The target is large ribosomal subunit protein uL6 from Rhodopirellula baltica.

Target sequence: MSRIGNKPVAIPSGVTVSIADRNIDVEGPKGKLSFKHRPEVKVAVDSDTNQVIVSRDGDDRPSREFHGLTRAIVANMLVGVKDGYEKKLEIVGVGYLASISGDTLQLRVGYANELHRKIPTDLTVTCPDQTHVVIQGCDKQSVGQFAAEIRSLRKPEPYKGKGIRYQGEQVKIKPGKSATK

Starting nanobody, numbered sequentially along its chain: QLQLVESGGGLVQAGGSLRLSCTASGRGGAYGWFRQGPGKEREFVASILGFSGSTYYADSVKGRFTISRDNAKNTLYLQMNSLKSEDTAVYYCAKAASTRGASLITDPNSEWVWGKGTRVTVSS

All structures and outcomes here are computed predictions, not laboratory measurements.

## Mutant 1

Is the binder change G101→A + S103→A positive, negative or null for affinity?

Prediction: Positive, most likely. Binder G101 only grazes the target, whereas A101 rests against target I100. Binder A103 stays against target S99 and I100 but gives up serine's hydrogen bond to the I100 backbone and its contact with C127. Elsewhere, binder Y56 gains contact with target P128, while binder R27 and S98 lose hydrogen bonds. Small nonpolar groups plausibly suit the I100 patch, though neither mutation is tested alone. This mutant becomes the incumbent, the design that further mutations build on.

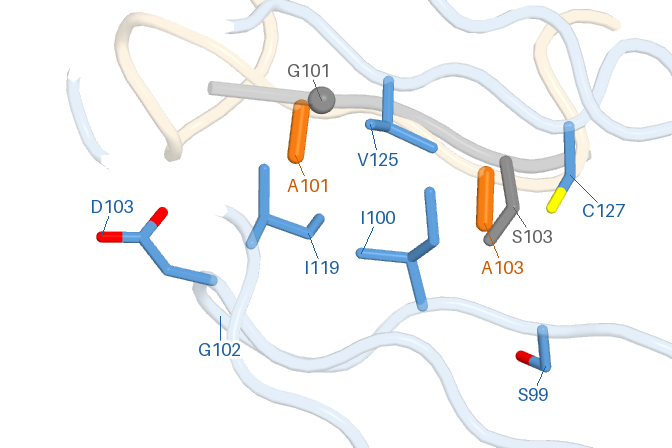
G101→A + S103→A near target S99, I100 and C127, with old side chains gray, new ones orange and target residues blue. Here and below, any dashes link polar atoms that lie close in one sampled model; the text follows the consensus of the predictions, so the two can differ.

## Mutant 2

Does binding rise after L104→I?

Prediction: Yes, it rises. Both side chains lie against target D129 and Q130. Position 104 loses its backbone hydrogen bond to target C127, which in the new design pairs with binder I105. Isoleucine branches nearer the backbone and may favor a better loop shape, but the contacts alone do not explain the gain. This is the new incumbent.

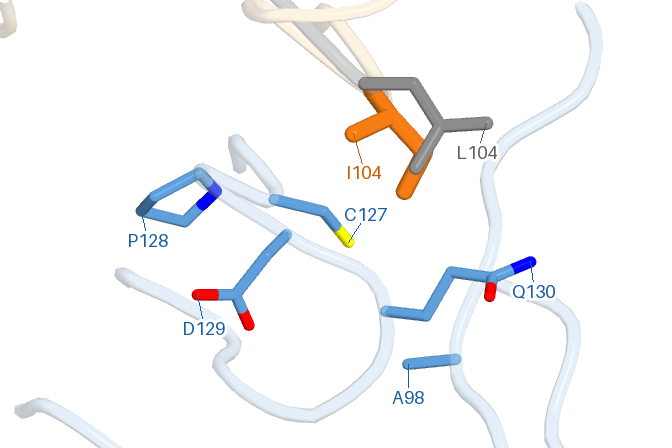
L104→I beside target C127, D129 and Q130.

## Mutant 3

Would S52→N + A103→V tighten or loosen the grip on the target?

Prediction: Loosen it greatly, leaving no reliable binding pose. In the incumbent, binder S52 hydrogen bonds to target Q136 and binder A103 sits against target I100. Both replacements are larger, so crowding is possible at either site. The incumbent stays.

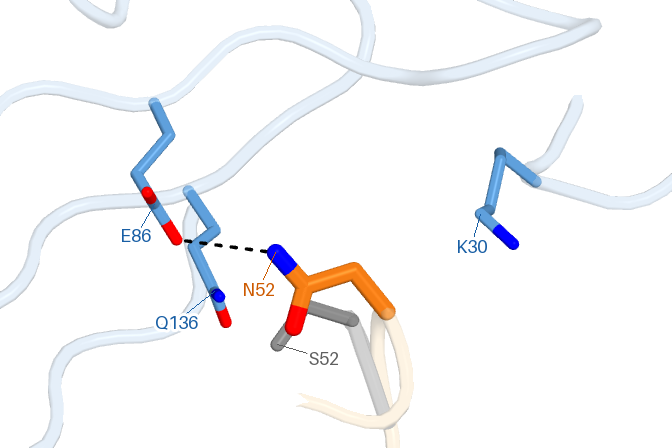
S52→N near target K30, E86 and Q136.

## Mutant 4

How does A102→V + A103→V rate for affinity: positive, negative or null?

Prediction: Strongly negative, most likely. The mutant cannot be placed with confidence. Binder A102 normally lies against target T126 and forms backbone hydrogen bonds with V125 and C127, while binder A103 meets target I100. Backbones paired this closely may leave little room for branched side chains. Both alanines are kept.

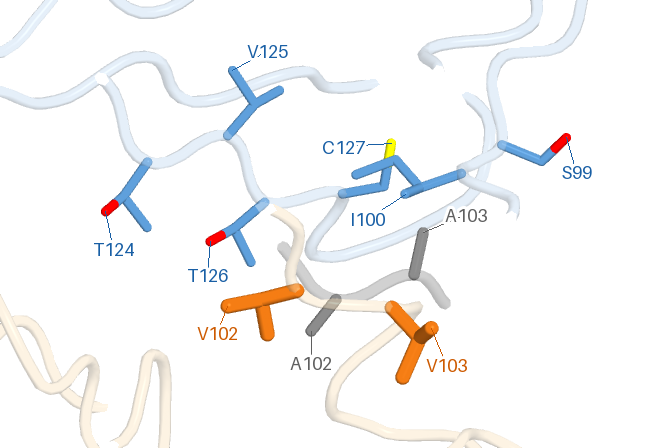
A102→V + A103→V near target I100, V125, T126 and C127.

## Mutant 5

Does S52→G + T106→A raise binding?

Prediction: No, it falls sharply. Glycine loses serine's hydrogen bond to target Q136, and binder E111 loses its bond to the target G102 backbone, although binder L49 gains contact with target V134. Binder position 106 only brushes target P128 before and after. These modest shifts do not readily explain so large a drop. The incumbent stands.

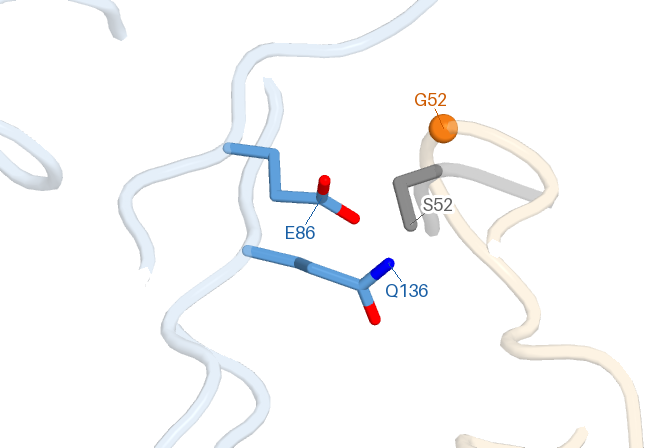
S52→G near target E86 and Q136, with the old binder laid onto the new pose.

## Mutant 6

Would R100→T + I105→A tighten or loosen the hold?

Prediction: Loosen it severely, with no dependable pose. Binder R100 forms a salt bridge with target D103, hydrogen bonds to the backbone of I119 and P120, and lies along T121 and L123. Threonine has neither that charge nor that reach. Alanine also trims the side chain that binder I105 sets against target P128. Either loss could be responsible, and neither mutation is kept.

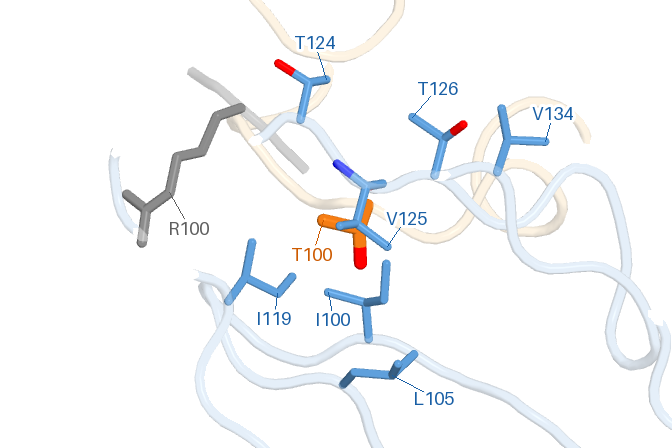
R100→T laid onto the earlier design's pose, near target I119, T124 and V125.

## Mutant 7

Is G29→A positive, negative or null for affinity?

Prediction: Null, most likely. Glycine and alanine alike only skim target T124 and T126, so the added methyl group seems to find nothing to grip or disturb. The incumbent keeps G29.

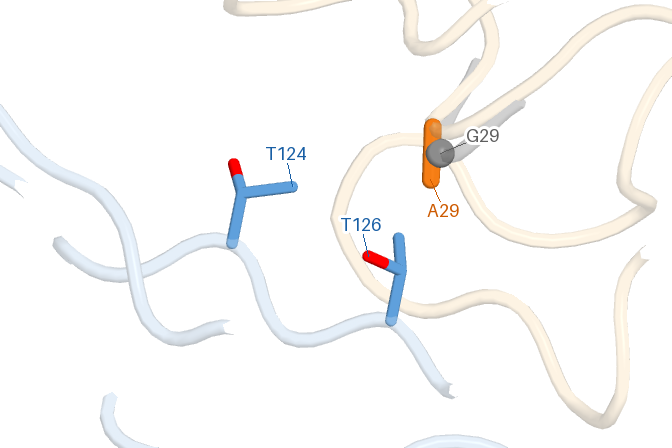
G29→A near target T124 and T126.

## Mutant 8

Does binding rise after A103→V alone?

Prediction: No, it falls steeply, and no convincing complex forms. Alanine fits against target I100, where valine's extra bulk probably pushes the binder loop away. This mutation is enough to account for mutants 3 and 4, so the separate effects of S52→N and A102→V remain unknown. A103 stays.

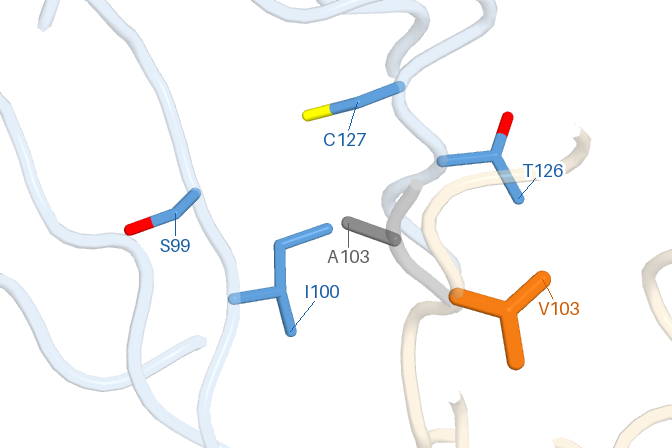
A103→V beside target S99, I100, T126 and C127.

## Mutant 9

Would L49→G + I104→N strengthen or weaken the grip?

Prediction: Weaken it greatly, leaving the binder's placement uncertain. Binder L49 normally leans on target T126, and binder I104 on target D129 and Q130. Glycine removes one side chain and asparagine makes the other polar. Lost nonpolar packing is a reasonable inference, but the two effects cannot be separated. The incumbent is unchanged.

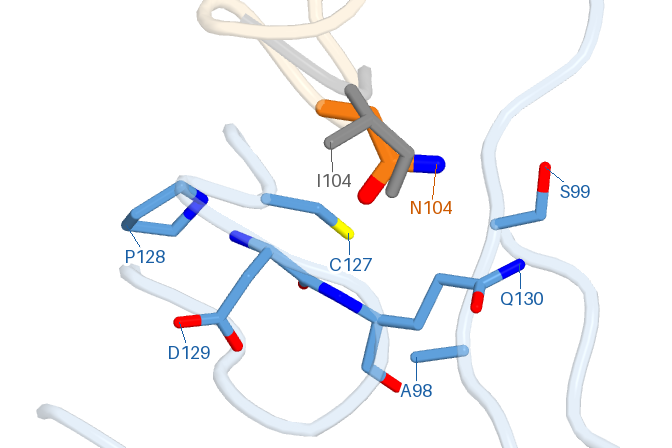
I104→N laid onto the earlier design's pose, near target P128, D129 and Q130.

## Mutant 10

How does R100→V + A101→Q rate for affinity?

Prediction: Strongly negative, most likely, with no trustworthy pose. Valine cannot replace arginine's salt bridge to target D103 or its side-chain hydrogen bonds. Glutamine puts a long polar group where binder A101 meets the nonpolar target I100. Either could disrupt the loop, and both are dropped.

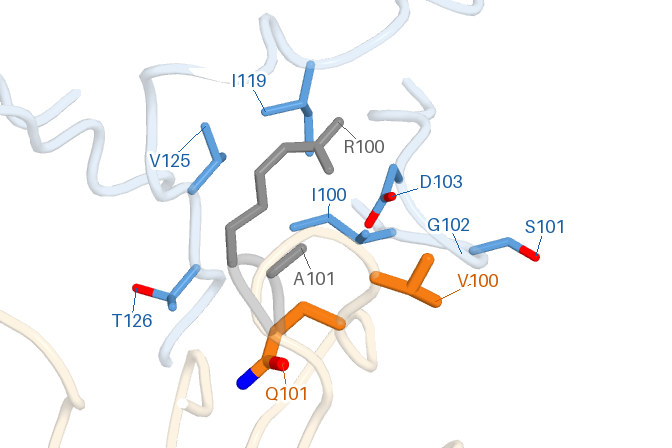
R100→V + A101→Q laid onto the earlier design's pose, near target I100, D103 and I119.

## Mutant 11

Does binding increase with L49→F + F51→Y?

Prediction: No, it drops sharply, and the binder finds no clear seat. In the incumbent, L49 touches target T126, while F51 nestles among target K30, G84, T124, Q136, G137 and C138. A new ring at 49 or an added hydroxyl at 51 may overfill the available space; this pair does not show which. The incumbent stays.

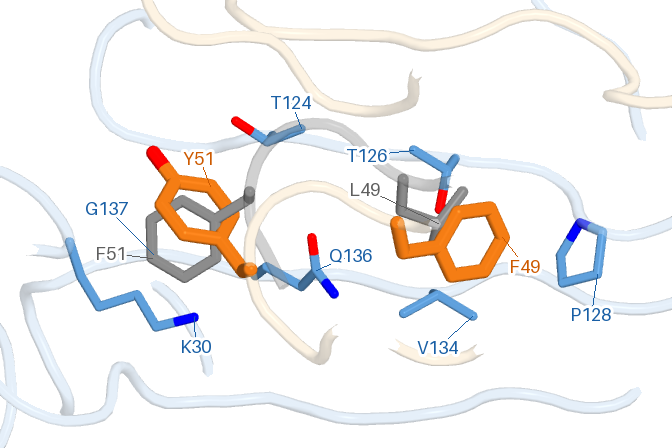
L49→F + F51→Y near target K30, T124, T126 and Q136.

## Mutant 12

Would S52→G + Y56→F tighten or loosen the grip?

Prediction: Neither, likely. Binder G52 hydrogen bonds to target Q136 through its backbone, and binder F56 rests on target P128 as tyrosine does. Both hydroxyls therefore look dispensable. That casts suspicion on T106→A, or its pairing with glycine, in mutant 5, without isolating it. The incumbent is retained.

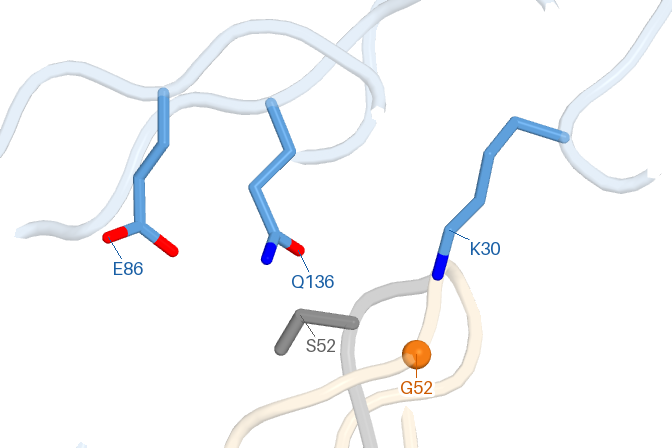
S52→G beside target K30, E86 and Q136.

## Mutant 13

Is F51→S positive, negative or null for affinity?

Prediction: Strongly negative, most likely. No well-defined complex remains. The F51 ring fills a hollow lined by target K30, G84, T124 and Q136 through C138. Small, polar serine presumably leaves that hollow mostly empty. F51 is kept.

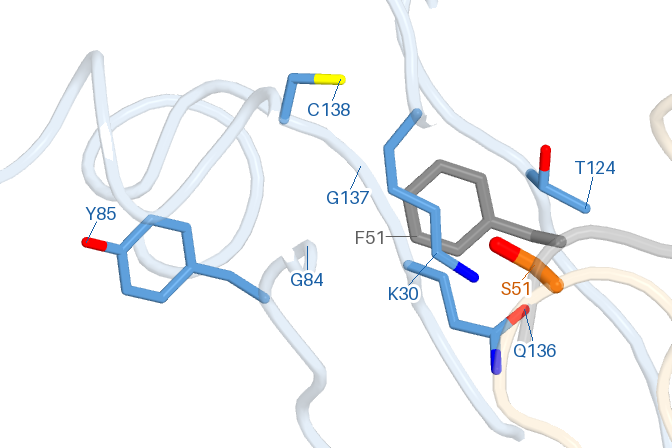
F51→S among target K30, G84, T124 and C138.

## Mutant 14

Does binding rise after F51→Q?

Prediction: No, it falls heavily, again without a reliable pose. Glutamine reaches farther than serine, but its flexible, polar amide is probably a poor substitute for a flat nonpolar ring against target G84, G137 and C138. The incumbent stands.

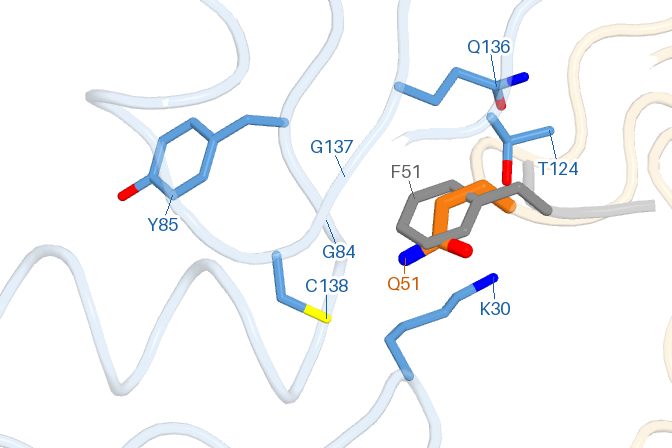
F51→Q among target G84, Q136, G137 and C138.

## Mutant 15

Would R100→L tighten or loosen the hold on the target?

Prediction: Loosen it greatly, leaving the pose unresolved. Leucine offers nonpolar bulk but cannot pair with the charge of target D103 or donate side-chain hydrogen bonds to the I119 and P120 backbone. Threonine and valine also lack arginine's length and charge, so mutants 6 and 10 fit the inference that these features matter. R100 stays.

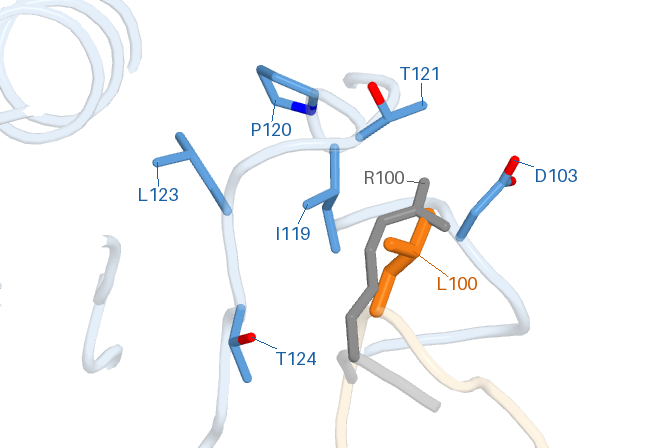
R100→L near target D103, I119, P120 and T121.

## Mutant 16

How does I105→L rate for affinity: positive, negative or null?

Prediction: Strongly negative, most likely, with no credible placement. Binder I105 presses on target P128 and shares a backbone hydrogen bond with target C127. Leucine is the same size but branches differently, which may upset that alignment. As at binder position 104, isoleucine is favored over its isomer, and it is kept.

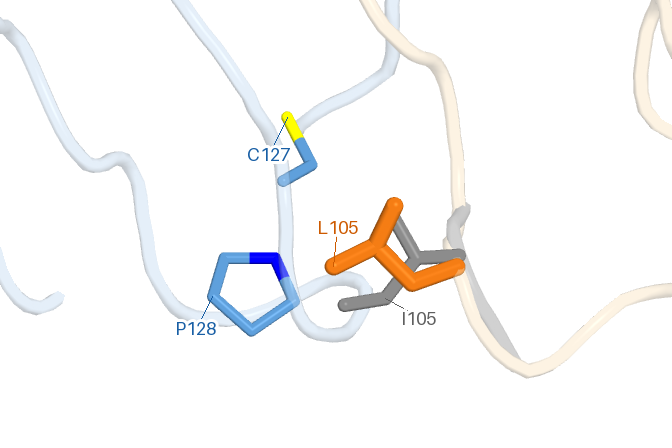
I105→L beside target C127 and P128.

## Mutant 17

Does F51→H + Y56→F raise binding?

Prediction: No, it falls sharply, and the complex becomes uncertain. Histidine is aromatic, but smaller and more polar than the phenylalanine seated between target K30 and C138. Y56→F, facing target P128, is tolerated in mutant 12, so histidine is the likelier cause, though it is not tested alone. Neither is carried forward.

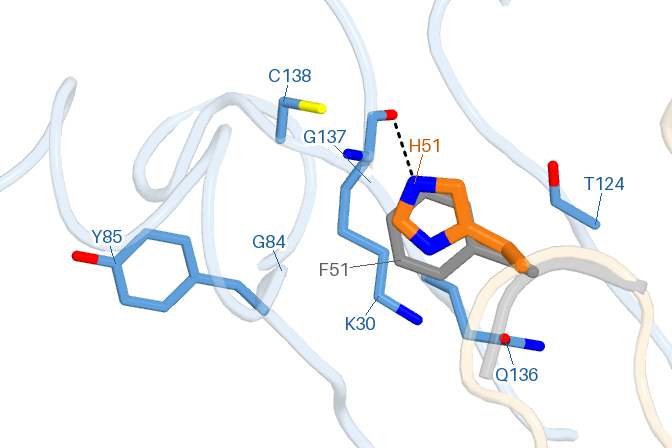
F51→H among target K30, G84, Q136 and C138.

## Mutant 18

Would S52→K + S54→H tighten or loosen the grip?

Prediction: Tighten it. Binder K52 keeps a hydrogen bond to target Q136, through its backbone, and lies along target E86 and Q136. Binder S54 has no consistent contact, whereas H54 hydrogen bonds to target E86 and rests against E86 and K88. Binder L49 also reaches target V134. Longer polar side chains appear to extend the interface onto this charged strand, and lysine may suit the acidic E86, although no salt bridge is modelled. The gain belongs to the pair, which joins the incumbent.

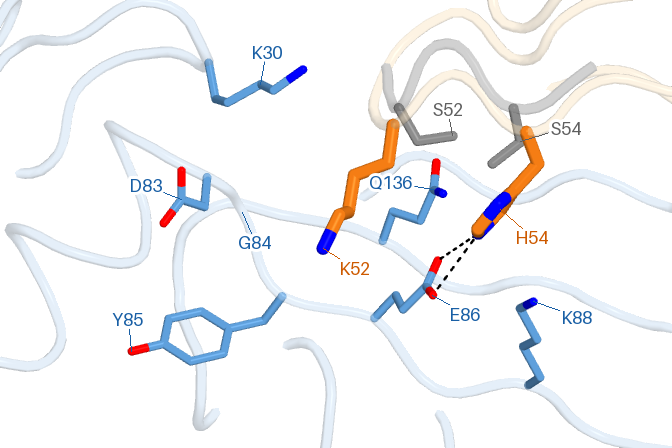
S52→K + S54→H near target E86, K88 and Q136.

## The final design

The best design is mutant 18, carrying S52→K + S54→H + G101→A + S103→A + L104→I. It is predicted to bind far better than the starting nanobody.

Final sequence: QLQLVESGGGLVQAGGSLRLSCTASGRGGAYGWFRQGPGKEREFVASILGFKGHTYYADSVKGRFTISRDNAKNTLYLQMNSLKSEDTAVYYCAKAASTRAAAIITDPNSEWVWGKGTRVTVSS

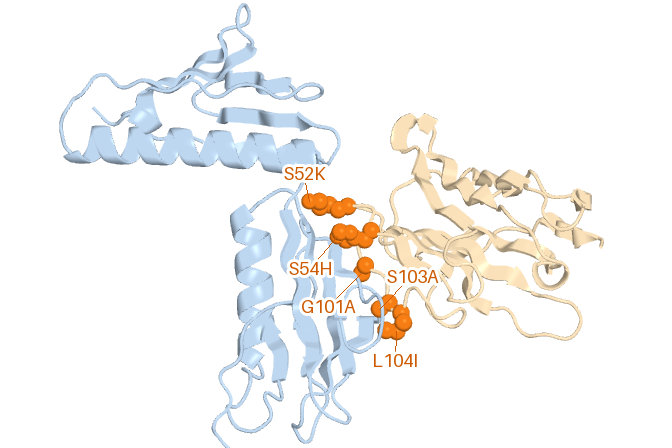
The final complex, with the target pale blue, the binder pale orange and side chains that differ from the start as orange spheres.

## What this target wants

The predictions favor two anchors on the binder: phenylalanine at 51, in the hollow around target G84 and G137, and arginine at 100, reaching target D103 and the backbone of I119 and P120. After the arginine, they favor alanines at 101 through 103, which fit beside target I100 and pair backbones with V125 and C127, then isoleucines at 104 and 105 against target P128 through Q130.

At the edge, binder K52 and H54 together are favored near target E86, K88 and Q136. Binder position 56 appears to accept tyrosine or phenylalanine, and 29 glycine or alanine. Binder L49 and T106 are best left alone, though the evidence comes only from paired mutations.

The predictions argue against smaller or more polar residues at 51, shorter uncharged ones at 100, valine's bulk at 103, and leucine in place of isoleucine at 104 or 105.